# Minibinder mutations against a Streptomyces plasmid stabilization protein

The starting design was an 81-residue minibinder that rested its second and third helices against a mostly helical surface of the target, a plasmid stabilization protein from Streptomyces. All structures and effects described here were predicted, and no binding measurements were involved.

Target sequence: MSHEVVWETDAVNAAAGFLADDPAGLRALVDGIDALATEQRPKNSAPWGTDKRRLRVGRYRAIYRIDDGTVTVLVLHVGRGAAA

Starting design: SPEEERKKKKMKKLVEKLKNLVIKMGNSSDPKKREKLKKKIEKTISKLFKILDSVEDKKDPEVQEIALNALLYMIEFKKLQ

Predicted complex (target, then binder):
């Protein structure tokens, strides 16, 4: 069963800034986030705090919450690790 | 710069094309038409990214707005697949 992936405004705005700077890297992140629809706990993710998970794709990370009741993955935040 | 303004103008046209293709794909139930639209969308995204990569001032508010709109349509595109 596929979860609907929903992005919070903060996550969209941060990702848009990264897209302008690094289109290829952000495309990979969007693909990785979309894959959460069919696998909510992939190997490139880990628990984050109490009720969230952190996905890592290249230099990027996404903080997200799984809601099995609404069959939704909510993407809360997108960040970029220290690369330079 | 006249060249940087041309880049922004072209990117705005590509984002408008991306929007229209995504809408068209969302309104189509024909698998062959959807596959053709998917390929056109992917090509449009690739053209847009090439120009984005070449932009001198990536913090230009217009470039940031173009990137935001492109991202929103890319997210919508993923939902259609």
């Amino acid at each position: 069963m596929s979860h609907e992936v929903v992005w919070e405004t903060d996550a969209v705005n941060a990702a848009a800034g990264f897209l302008a700077d690094d289109p290829a890297g952000l495309r990979a992140l969007v693909d990785g986030i979309d894959a959460l629809a069919t696998e909510q706990r992939p190997k490139n993710s880990a628990p984050w705090g109490t009720d969230k998970r952190r996905l890592r794709v290249g230099r990027y990370r996404a903080i997200y919450r799984i809601d099995d009741g609404t069959v939704t993955v909510l993407v809360l935040h997108v960040g970029r690790g220290a690369a330079a | 710069s006249p060249e940087e303004e041309r880049k922004k103008k072209k990117m705005k046209k590509l984002v408008e094309k991306l929007k229209n293709l995504v809408i068209k794909m969302g309104n189509s139930s024909d698998p062959k038409k959807r596959e053709k639209l998917k390929k056109k969308i992917e090509k449009t995204i690739s053209k847009l990214f090439k120009i984005l990569d070449s932009v001198e001032d990536k913090k230009d508010p217009e470039v940031q707005e173009i990137a935001l709109n492109a991202l929103l349509y890319m997210i919508e595109f993923k939902k259609l697949q």

On binder helix 2, Phe49 lay against target Leu19, Pro23 and Arg27, and Leu52 against Ala20 and Pro23. Loop residue Lys58 reached target Asp21. Along helix 3, Ala67, Leu68, Leu71 and Leu72 covered the target patch of Val12, Ala15, Ala16 and Ala20. Further along, Ile75 met target Trp7, while Lys78 lay against target Val30 and Asp34 and formed a salt bridge with Asp31.

Each step made one binder mutation in the baseline, the best design up to that point. A mutation was carried forward only where stated.

1. Ile75Glu ranked far lower than the starting design. The isoleucine had packed against target Trp7, and the variant could not be placed reliably. A carboxylate was probably a poor substitute for a hydrocarbon beside that aromatic ring.

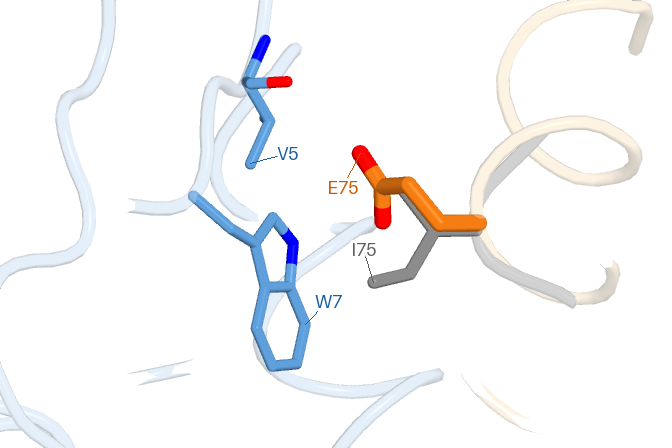
Ile75Glu overlaid on the baseline pose near target Val5 and Trp7, with the old side chain gray, the new one orange and target residues blue. In every panel, a dashed line is a polar contact in that particular model; the text counts only contacts that most of the models share.

2. Leu71Ile made predicted binding much weaker. Leucine had fitted against target Val12, Ala15 and Ala16, whereas its isomer gave no dependable pose. The two are similarly hydrophobic, so the position of the branch likely mattered.

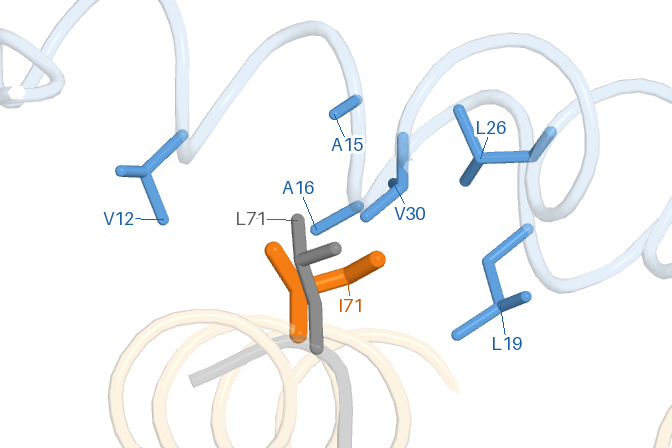
Leu71Ile with target Val12, Ala15, Ala16, Leu19, Leu26 and Val30.

3. Phe49Trp was strongly disfavored by the calculation. Phenylalanine had sat among target Leu19, Pro23 and Arg27, but with tryptophan the binder's placement became uncertain. The larger ring system may not have fitted.

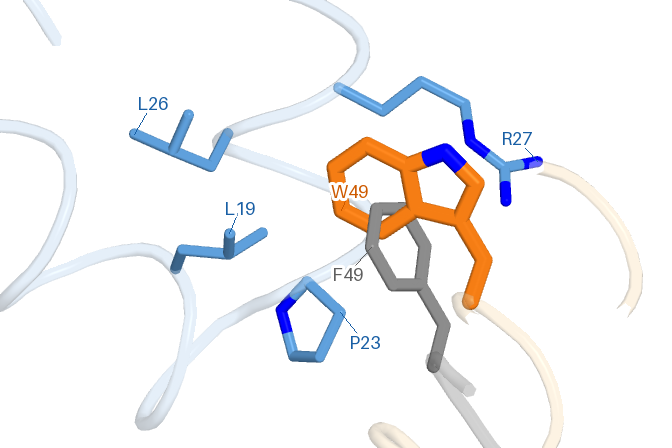
Phe49Trp with target Leu19, Pro23, Leu26 and Arg27.

4. With Val63Leu, in helix 3, the modelled interaction got weaker. Leucine packed against target Ala20, which valine had only grazed, but binder Lys58 lost its contact with target Asp21. The added bulk may have displaced the neighboring loop.

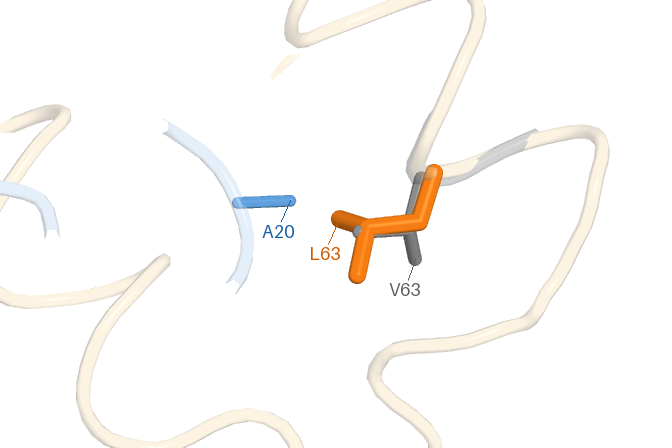
Val63Leu beside target Ala20.

5. Glu42Lys, in helix 2, ranked much lower. Glutamate had made marginal contact with target Arg27, and lysine kept no consistent target contact. Reversing the charge plausibly turned attraction to the arginine into repulsion, which can act without close packing.

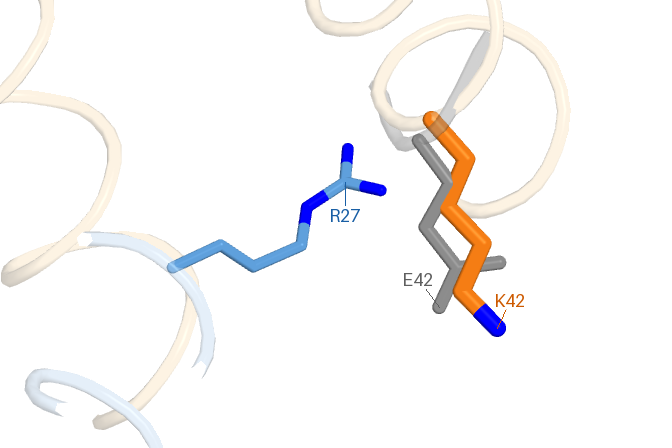
Glu42Lys near target Arg27.

6. Leu72His left the ranking about the same. Histidine gave up the leucine's packing against target Val12, suggesting that this helix 3 contact contributed little. The baseline kept leucine.

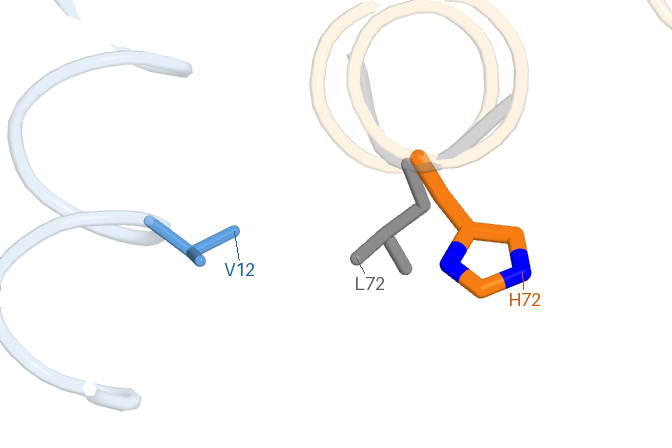
Leu72His near target Val12.

7. Predicted binding was far weaker with Phe49His. The phenyl ring's contacts with target Leu19, Pro23 and Arg27 gave way to an unreliable pose. A polar imidazole presumably matched this largely nonpolar site poorly.

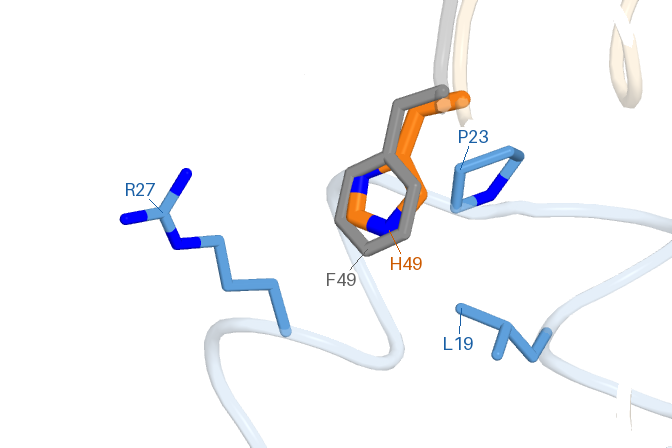
Phe49His with target Leu19, Pro23 and Arg27.

8. Lys79Arg, near the end of helix 3, ranked higher and entered the baseline. Lysine had brushed target Glu4 and Val5, and arginine brushed only Val5, so the local contacts did not explain the gain. Elsewhere, a hydrogen bond appeared between binder Ser46 and target Arg27 and may have contributed.

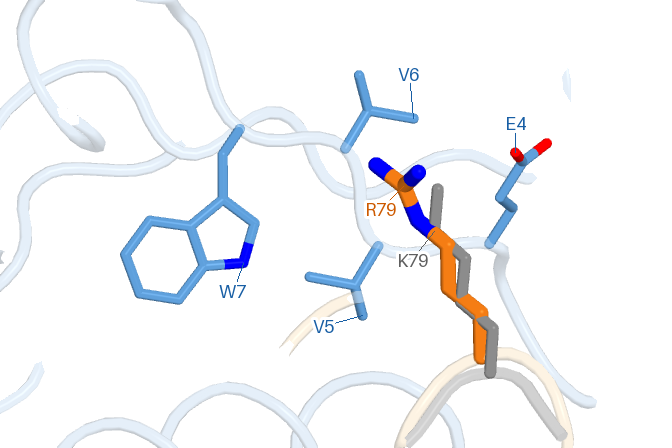
Lys79Arg with target Glu4, Val5, Val6 and Trp7.

9. The calculation disfavored Thr44Val, in helix 2. Neither side chain had a persistent contact with the target, so the interface offered no explanation for the cost of exchanging a hydroxyl for a methyl.

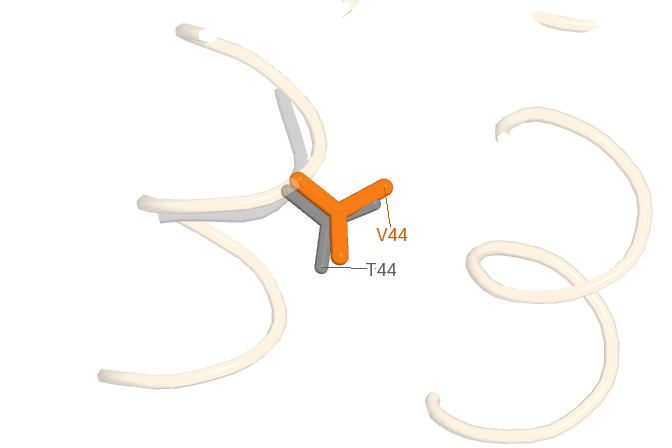
Thr44Val, with no target residue close enough to show.

10. Ser46Asp made the modelled interaction much stronger and was carried forward. At this helix 2 position, the hydrogen bond to target Arg27 became a salt bridge. Aspartate can accept hydrogen bonds from arginine while also complementing its charge, which likely accounted for the gain.

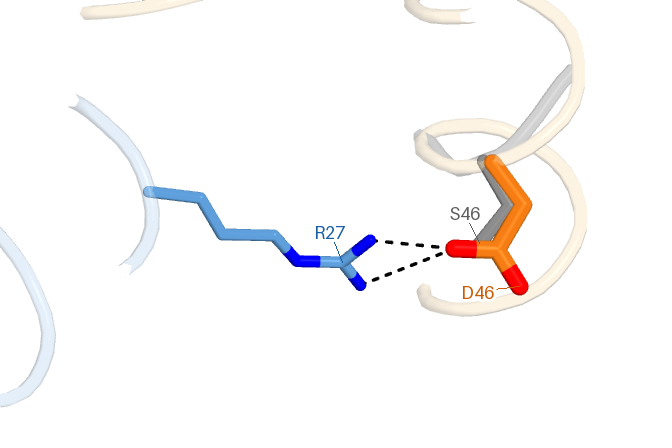
Ser46Asp beside target Arg27.

11. Leu52His ranked far below the new baseline. Leucine, in helix 2, had covered target Leu19, Ala20 and Pro23, and the histidine variant had no trustworthy placement. These nonpolar side chains probably offered the ring's nitrogens nothing in exchange for lost water.

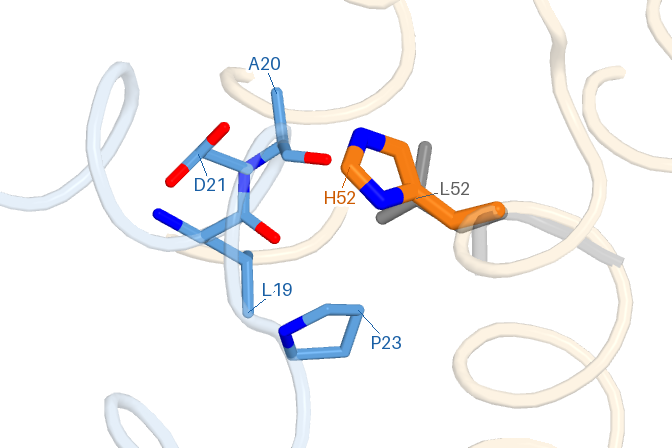
Leu52His overlaid on the baseline pose, with target Leu19, Ala20, Asp21 and Pro23.

12. With Glu56Pro, predicted binding was essentially unchanged. Neither residue engaged the target consistently, and the loop apparently tolerated both the lost charge and proline's restricted backbone. Glutamate stayed in the baseline.

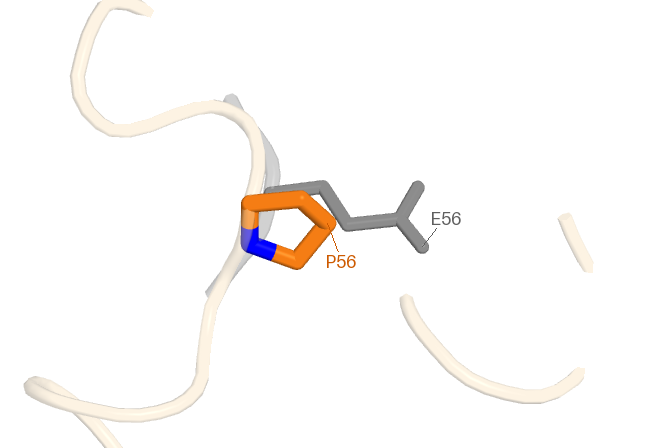
Glu56Pro, with no target residue within drawing range.

13. Ala70Tyr, in helix 3, was heavily disfavored by the calculation. Tyrosine pressed against target Leu19, which alanine had scarcely reached. Binder Met74 also gained contact with Leu19, and binder Arg79 formed a salt bridge with target Glu4. However, binder Phe49 lost target Leu19 and picked up Ala24, suggesting that the large ring disturbed packing worth more than the additions.

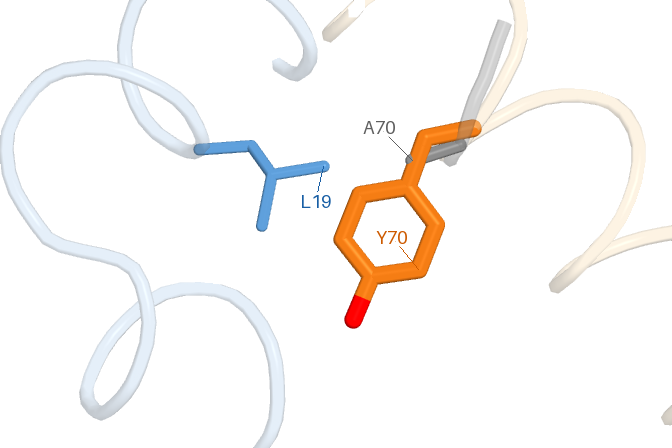
Ala70Tyr beside target Leu19.

14. The modelled interaction got much weaker with Leu71Val. Valine kept target Ala15 and Ala16 but exchanged Val12 for Leu19, and binder Met74 gained contact with target Val30. Together with step 2, this suggested that the site needed leucine's shape. Valine and isoleucine both branch next to the backbone, which also suits a helix less well.

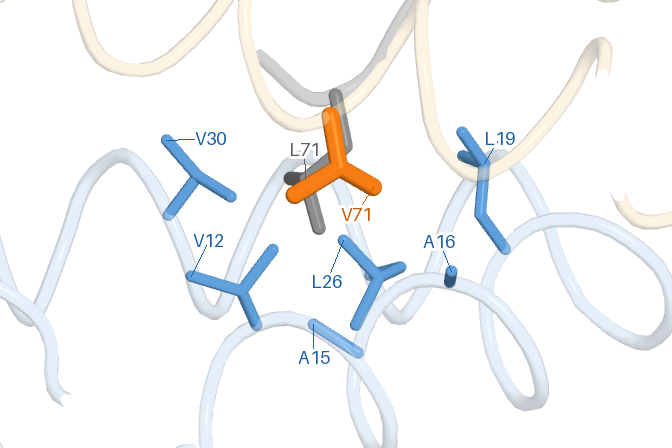
Leu71Val with target Val12, Ala15, Ala16, Leu19, Leu26 and Val30.

15. Ala67Val, in helix 3, ranked far lower. Alanine had sat against target Ala20, and valine reached Ala16 and Leu19 as well, but binder Lys78 lost its packing with target Val30. A larger residue at this close approach may have wedged the helices apart.

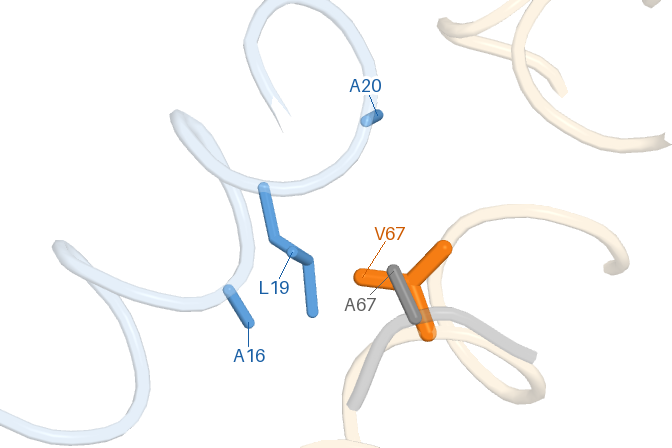
Ala67Val with target Ala16, Leu19 and Ala20.

16. Phe49Leu was favored by the calculation and joined the baseline. Leucine kept the same target partners, Leu19, Pro23 and Arg27. Given the results for tryptophan and histidine, a likely reading was that this site preferred a compact, fully nonpolar side chain.

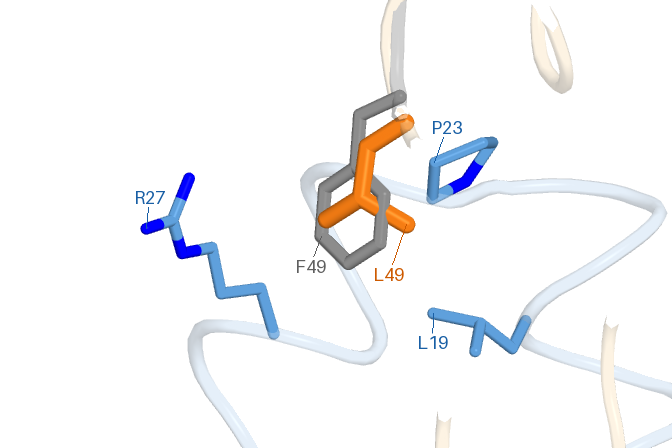
Phe49Leu with target Leu19, Pro23 and Arg27.

17. Lys58Met gave much weaker predicted binding. In this baseline, the loop lysine only skimmed target Ala20 and Asp21. Methionine settled against Ala20, while binder Met74 lost contact with target Arg27. That loss, or the removal of a positive charge near Asp21, may have outweighed the new packing.

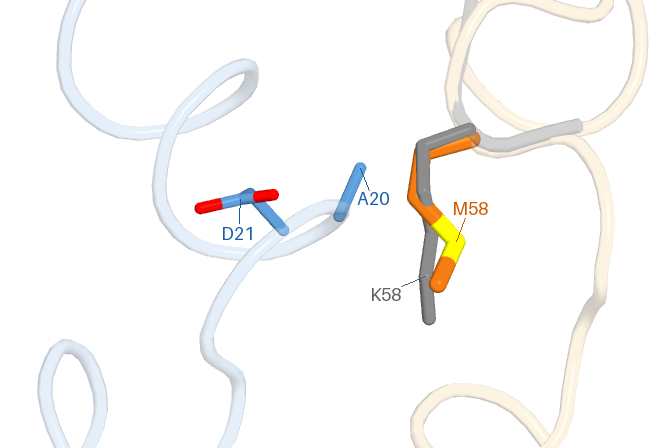
Lys58Met near target Ala20 and Asp21.

The best design overall was Ser46Asp/Phe49Leu/Lys79Arg. It ranked far higher than the starting design, and its interface was predicted with confidence.

Final design: SPEEERKKKKMKKLVEKLKNLVIKMGNSSDPKKREKLKKKIEKTIDKLLKILDSVEDKKDPEVQEIALNALLYMIEFKRLQ

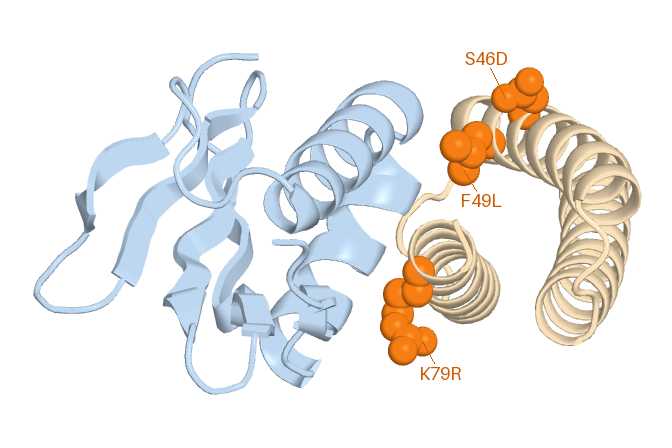
The final complex, with the target pale blue, the binder pale orange and the side chains of Ser46Asp/Phe49Leu/Lys79Arg as orange spheres.

Against this target, the predictions favored a closely fitted nonpolar core. Binder leucines at 49 and 52 covered the surface around target Leu19 and Pro23, and a small alanine at 67 faced Ala20. Leucine at 71 suited target Val12, Ala15 and Ala16, while hydrophobic Ile75 met target Trp7.

Around that core, the calculation favored complementary charges, above all binder Asp46 against target Arg27. It also preferred glutamate at 42 near the same arginine, lysine at 58 near target Asp21 and, for less clear reasons, arginine at 79. Binder Lys78 retained its salt bridge to target Asp31 in the final model, although no mutation tested it. Binder positions 56 and 72 each tolerated the one substitution tried.

The predictions argued against polar residues at binder positions 49, 52 and 75, branching next to the backbone at 71, positive charge at 42, and extra bulk at 49, 63, 67 or 70. Valine at 44 and methionine at 58 were also disfavored. New packing alone was a poor guide, since several mutations that added it cost established contacts elsewhere and ranked lower.